Interviewer: What is the target?

Designer: A YopX family protein from Bacillus, possibly just one domain of it. All structures and effects on binding here are estimates from a structure prediction model, not measurements.

Interviewer: The target sequence is: MRETKFRGRKINSDKWVVGNLGYTKTGGGNAGILVDGKLHIVDSETVSQFTGLYDKNRKEIYEKDVAHMVGVIPGFEMDYVGIVKFIDGSYVLENLAGNDGWLLFQEGAEVEVLGDVHKTPGLLAGVNK

The starting design, a 63-residue minibinder, is: MPLGEKSPYLARIFQRIYDKMRVNLKKQGKGKEEIERIVKEEKIKMEKIRLRQAYEHLKREAQ

Modelled complex:
């Protein structure tokens, strides 16, 4: 059974916390993440759920991560970079425009987390040209 | 909608993948019947992965 957990960036900080979601965004634009019974206030836009999947380096893959997937399927090699999203029951790597993507899967493919959209904003500027 | 049902968005992504497979396999000299067998097998593999992901996601939400 995969662990249910969230990450979020503490407000006015570059530090991240991982734990249970204590509350979601209300009218204030912030959220809370519980770590060992303590509530940390985080930027609600950075809150992302652990997918239960791990990259090639055993790094946990979260929603809103930017990841690189390389694999071979019949007929061609797959080489794609995108943003991790959960769409219609599936994890997808989606391009910046939100109009194209690839199914995120582990068998027959190698996945590497490159960063996230909030920590490495320049990463997306060069990826889907 | 039952577990694993695809939206129009995912259906379009998968159709693009399968069409690209067909084109490339044809360029490799494979016949139409072999190509469709390969595509069918890949469709089954992808649906199993999707169903597993959806099931595990629902289990996490139930906790």
């Amino acid at each position: 059974m995969r662990e249910t957990k969230f990450r979020g960036r503490k407000i006015n900080s570059d530090k991240w916390v991982v734990g249970n979601l204590g509350y979601t965004k209300t009218g204030g634009g912030n959220a809370g993440i519980l770590v060992d019974g303590k509530l940390h206030i985080v930027d609600s836009e950075t809150v992302s759920q652990f997918t239960g999947l791990y990259d090639k380096n055993r790094k946990e893959i979260y929603e809103k991560d930017v990841a690189h997937m390389v694999g071979v399927i019949p007929g061609f090699e797959m080489d794609y970079v995108g943003i991790v999203k959960f769409i219609d029951g599936s994890y997808v790597l989606e391009n910046l425009a939100g109009n194209d993507g690839w199914l995120l899967f582990q068998e027959g493919a190698e996945v590497e987390v490159l960063g996230d959209v909030h920590k490495t904003p320049g990463l997306l500027a060069g990826v889907n040209k | 909608m039952p577990l694993g049902e695809k939206s129009p968005y995912l259906a379009r992504i998968f159709q693009r993948i399968y069409d690209k497979m067909r084109v490339n396999l044809k360029k490799q000299g494979k016949g139409k019947e072999e190509i469709e067998r390969i595509v069918k097998e890949e469709k089954i593999k992808m649906e199993k992965i999707r169903l597993r992901q959806a099931y595990e996601h629902l289990k996490r939400e139930a906790q």

Where does it sit?

Designer: Its two helices lie across target strands carrying Phe86, Ser90, Trp102 and Leu103, and reach the surrounding loops, including Ile73 to Phe76 and Asp88 to Gly89.

Interviewer: Tell me plainly whether Y9Q/K43E is predicted to help or harm binding.

Designer: Neither, really. In the first helix, Gln9 still touches the target's Ile87 but lacks the tyrosine's hydrogen bond to Glu94. Position 43, in the second helix, has no lasting contact with either charge. The starting design stays.

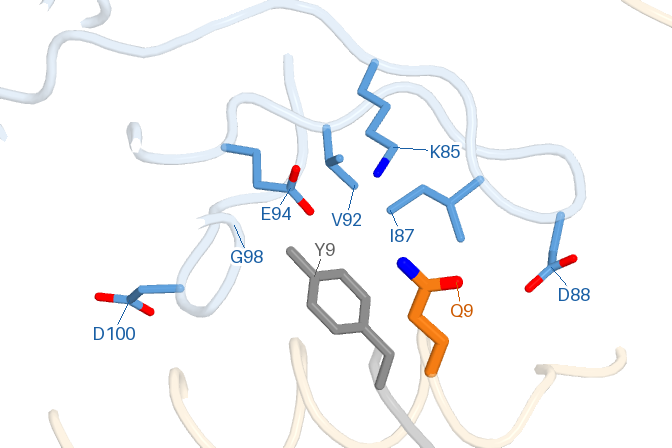
Y9Q near the target's Ile87 and Glu94, with the old side chain gray, the new one orange and target residues blue. In every panel, a dashed line is a polar contact in that particular model; only those that persist from model to model count as bonds in the text.

Interviewer: Does the R12E/I17A variant outperform the starting design?

Designer: No, they are predicted to bind alike, so it is dropped. Both replacements are in the first helix. Glu12 loses the arginine's hydrogen bond to the backbone of the target's Asn99, but the binder's Arg16 picks one up there, perhaps compensating. Ala17 still meets the target's Trp102, as isoleucine does.

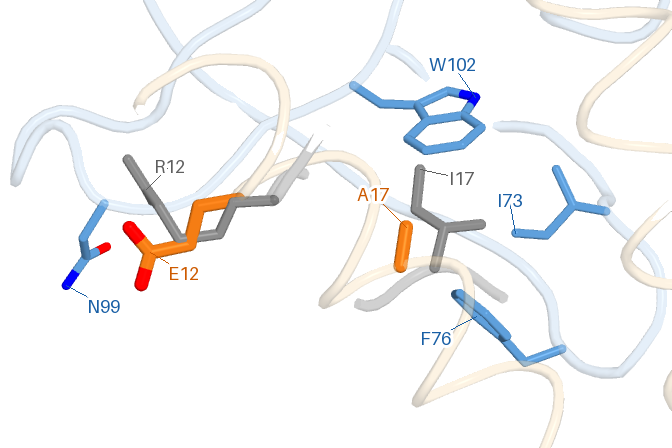
R12E/I17A with the target's Phe76, Asn99 and Trp102.

Interviewer: Does M21A favour or disfavour binding?

Designer: It favours binding in the model, and becomes the best design so far. Met21, in the first helix, rests against the target's Ile73 and Pro74. Alanine touches Phe76 instead, and the binder's Glu42 and Met46 now reach that ring too. The smaller side chain probably gives Phe76 room to settle between the helices.

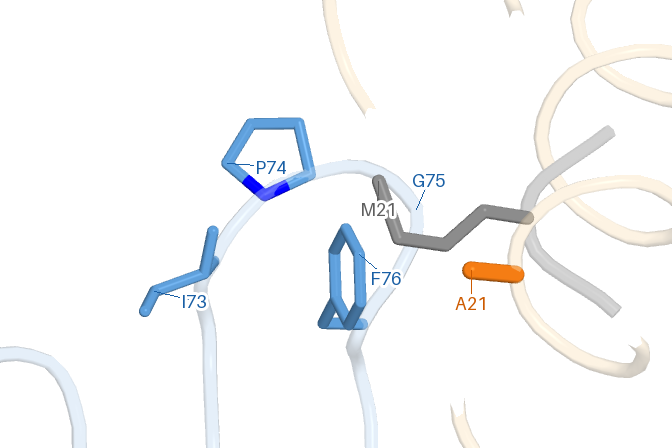
M21A beside the target's loop from Ile73 to Phe76.

Interviewer: Rate E42Q/M46W as a modification.

Designer: Beneficial to predicted binding, most likely, and both replacements are carried forward. In the second helix, Gln42 keeps the glutamate's contact with the target's Phe76 and adds Ile73. Trp46 retains the methionine's contacts with the target's Phe76 and Leu103 and extends to Trp102 and Phe105. A broad ring and the removal of a charge could both suit this hydrophobic patch, so neither gets sole credit.

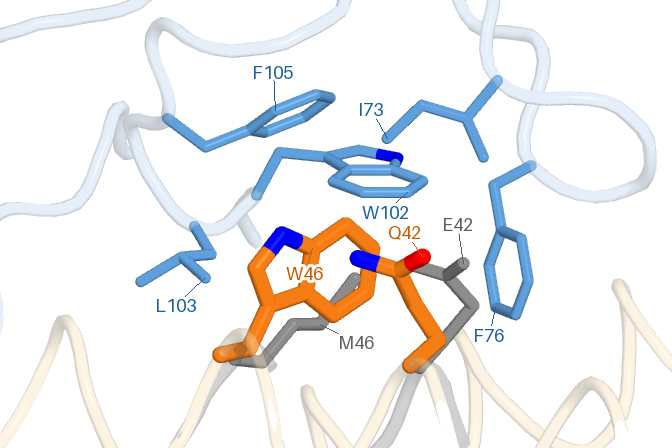
E42Q/M46W with the target's Ile73, Phe76, Trp102, Leu103 and Phe105.

Interviewer: Does K20E help or harm?

Designer: Neither, by prediction, and it is not kept. Lys20, in the first helix, has no stable contact in the best design so far, and glutamate only grazes the target's Gly75. Charge seems to matter little at this fringe position.

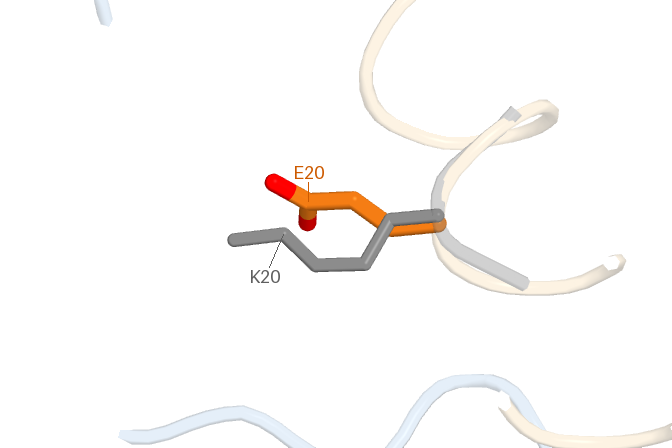
K20E, with no target residue near enough to be drawn.

Interviewer: Does the F14Y variant outperform the best design so far?

Designer: Yes, it is predicted to bind better, and takes its place. This first-helix ring still lies against the target's Leu103, while the added hydroxyl allows a hydrogen bond to Ser90. The binder's Leu10 also shifts from the target's Asp88 to Ile87 and Ser90. Tyrosine seems to suit a spot where hydrophobic and polar surfaces meet.

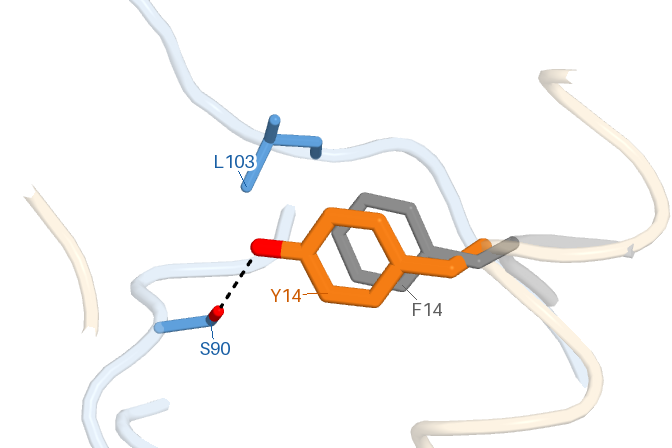
F14Y with the target's Ser90 and Leu103.

Interviewer: Comment on whether Q42M favours binding.

Designer: It strongly disfavours predicted binding and is discarded. Glutamine touches the target's Phe76, whereas methionine touches Pro74. The binder's Tyr18, Ala21 and Trp46 all lose Phe76 as well. I infer that methionine, although more hydrophobic, upsets the arrangement around that ring.

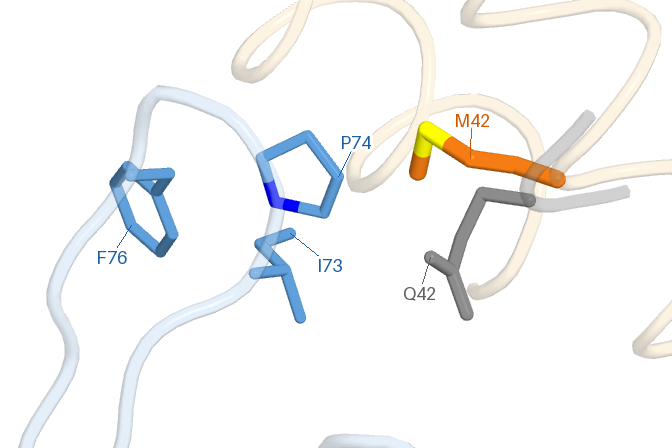
Q42M with the target's Ile73, Pro74 and Phe76.

Interviewer: How would you rate Y14L/Q42Y?

Designer: Very harmful to binding, the model suggests, so neither replacement stays. Leu14 keeps contact with the target's Leu103 but cannot form tyrosine's hydrogen bond to Ser90. Tyr42 touches the target's Ile73 in addition to Phe76. The missing hydroxyl at 14 or the added bulk at 42 could be responsible, and this variant cannot separate them.

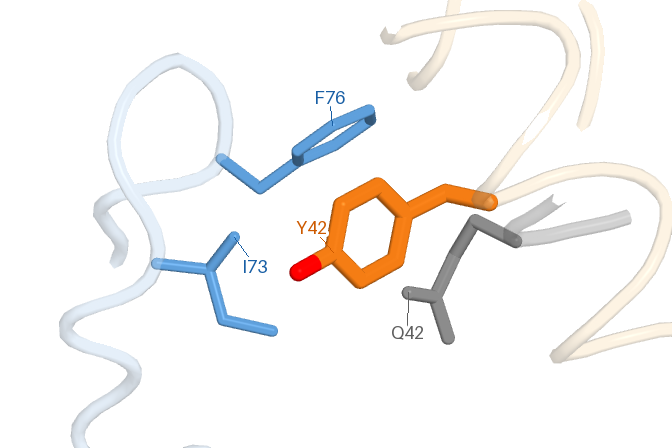
Q42Y with the target's Ile73 and Phe76.

Interviewer: Does Y18N/R60K help or harm?

Designer: It harms predicted binding greatly and is set aside. In the first helix, Tyr18 leans on the target's Phe76, a contact the shorter asparagine loses. The binder's Tyr14 also loses its hydrogen bond to the target's Ser90. Late in the second helix, Arg60 touches the target's Thr4 and sits near the like-charged Arg2. Lysine avoids that pairing, keeps Thr4, adds Gln49 and hydrogen bonds to the Thr51 backbone. I suspect position 18, though both changed together.

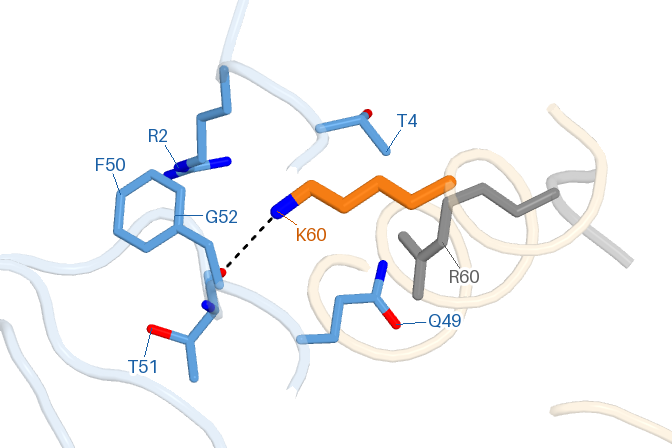
R60K with the target's Arg2, Thr4, Gln49 and Thr51.

Interviewer: Does A21M/L25F outperform the best design so far?

Designer: No, it is predicted to bind far worse and is dropped. The restored Met21 finds no steady partner, whereas alanine touches the target's Phe76. One helical turn along, Phe25 meets the target's Pro74 in place of leucine's contact with Gly75. The binder's Tyr18, Gln42 and Trp46 all lose Phe76. Crowding of that loop would fit the earlier gain from alanine, although Phe25 may share the blame.

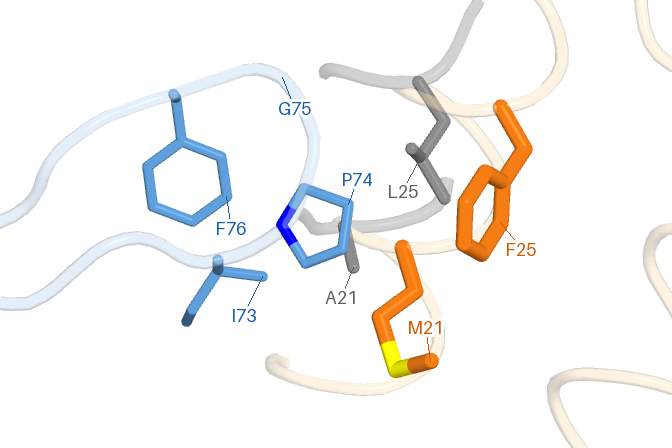
A21M/L25F beside the target's Ile73, Pro74, Gly75 and Phe76.

Interviewer: Does Y18F favour or disfavour binding?

Designer: It disfavours binding in the prediction, so tyrosine stays. Phenylalanine still touches the target's Phe76, and the tyrosine hydroxyl has no evident target partner, so the local contacts don't explain the drop. Elsewhere, the binder's Arg12 and Tyr14 lose their hydrogen bonds to the target's Asn99 and Ser90, which may reflect a small shift of the helix.

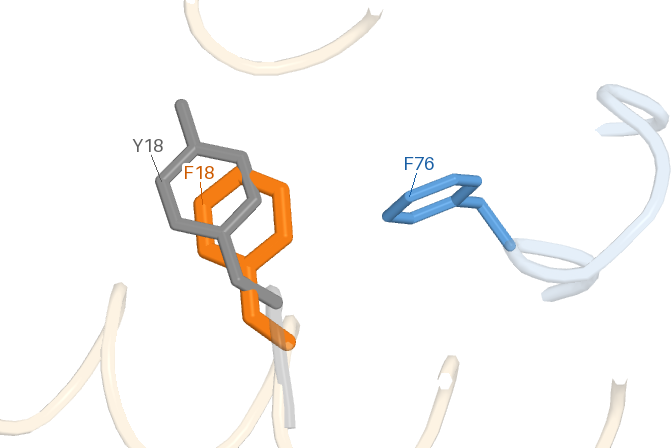
Y18F with the target's Phe76.

Interviewer: Rate R50Y for me.

Designer: Most likely very harmful to predicted binding, and it is not adopted. Like arginine, tyrosine at this second-helix position hydrogen bonds to the backbone of the target's Asp88 and touches Gly89 and Ser90. Those contacts give no explanation. However, the binder's nearby Gln53 loses its hold on the target's Gly89, so a rigid ring may fit this turn less well than a flexible, positive side chain.

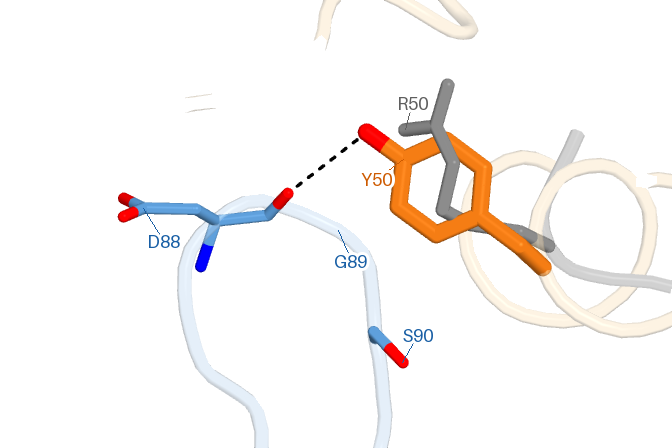
R50Y with the target's Asp88, Gly89 and Ser90.

Interviewer: Tell me whether W46V helps or harms.

Designer: It does great harm to modelled binding, so tryptophan remains. Trp46 spans the target's Phe76, Leu103 and Phe105, while valine reaches only Phe105. The binder's Asn24 and Gln53 also lose hydrogen bonds to the target's backbone. Valine is probably too short to cover a patch that both methionine and tryptophan can reach across.

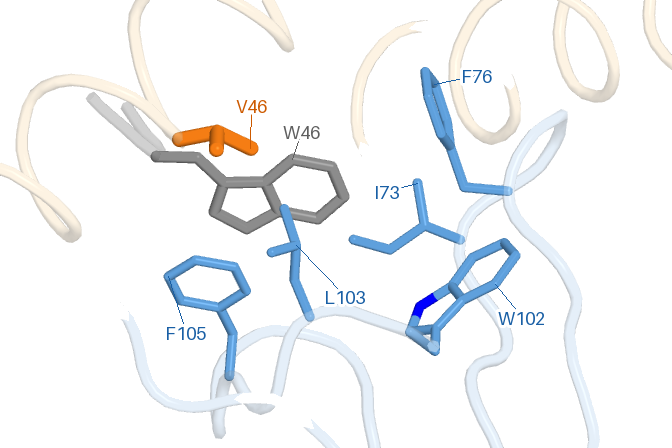
W46V with the target's Phe76, Trp102, Leu103 and Phe105.

Interviewer: Does the Y18Q variant outperform the best design so far?

Designer: No, its predicted binding is far poorer, and it is discarded. Glutamine loses tyrosine's contact with the target's Phe76, and the binder's Tyr14 again loses its bond to the target's Ser90. With phenylalanine costing less than glutamine, an aromatic ring appears important here, though it isn't the whole story.

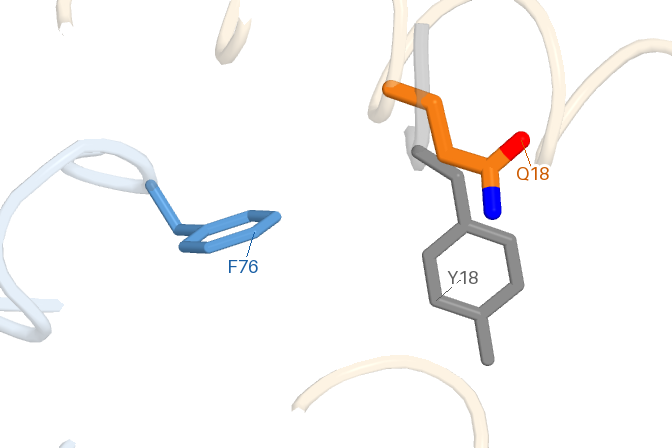
Y18Q with the target's Phe76.

Interviewer: Is E5L expected to favour or disfavour binding?

Designer: It does neither and is left out. Position 5 lies in the binder's opening loop, where glutamate and leucine alike only brush the target's Asp88. The binder's Ser7 loses a hydrogen bond to that aspartate while Arg50 gains a salt bridge to it, changes that may offset each other.

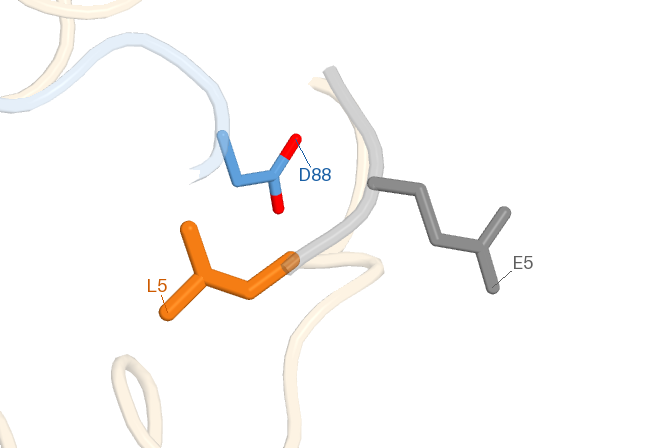
E5L with the target's Asp88.

Interviewer: How does R16Q rate?

Designer: Neutral for predicted binding, most likely, so arginine stays. In the first helix, Arg16 forms a salt bridge with the target's Asp100 and a hydrogen bond to the Gly101 backbone. Glutamine trades these for a hydrogen bond to Asp100. A neutral donor seems to be enough there.

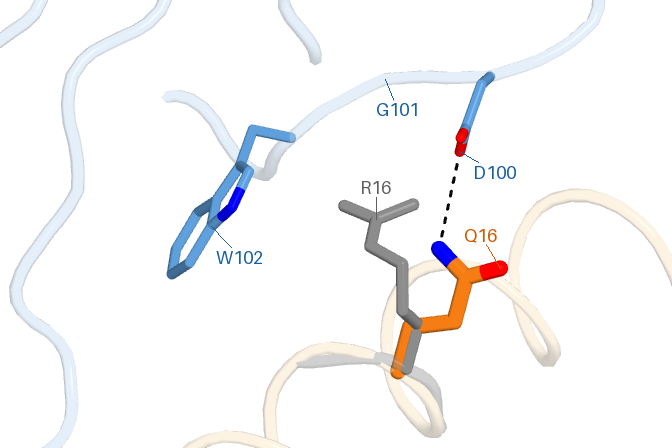
R16Q with the target's Asp100, Gly101 and Trp102.

Interviewer: Which design is best overall?

Designer: The one carrying F14Y/M21A/E42Q/M46W. It is predicted to bind far better than the start, and the model is confident in its interface.

Its sequence is: MPLGEKSPYLARIYQRIYDKARVNLKKQGKGKEEIERIVKEQKIKWEKIRLRQAYEHLKREAQ

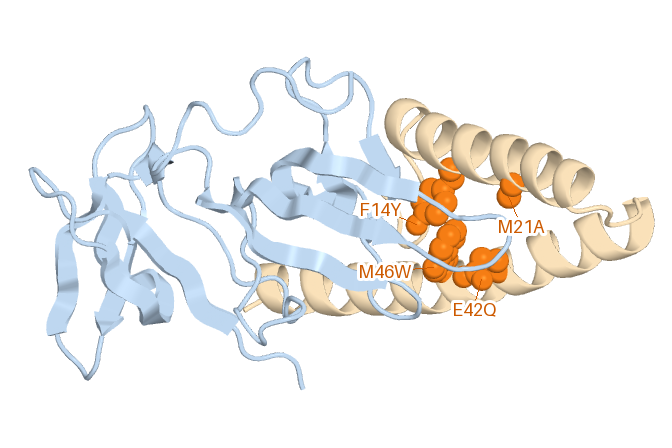
The whole final complex, with the target pale blue, the binder pale orange and side chains that differ from the start as orange spheres.

Interviewer: So what does this target want from a binder?

Designer: The predictions favour a close fit around the target's Phe76 and the neighbouring Leu103 and Phe105. On the binder, that means a small alanine at 21, tyrosine at 18, glutamine at 42 and a broad tryptophan at 46. Beside the target's Ser90, they favour tyrosine at 14 for its ring and hydroxyl, and arginine at 50 against the Asp88 turn. Binder positions 5, 16 and 20 tolerate the replacements tried, as do 9 with 43 and 12 with 17.

The predictions argue against added bulk at 21 and 25 together, methionine at 42, a short side chain at 46, tyrosine at 50, and losing the ring or even the hydroxyl at 18. Extra hydrophobicity alone is not favoured: it appears to pay only where the shape fits and Phe76 keeps its place between the helices.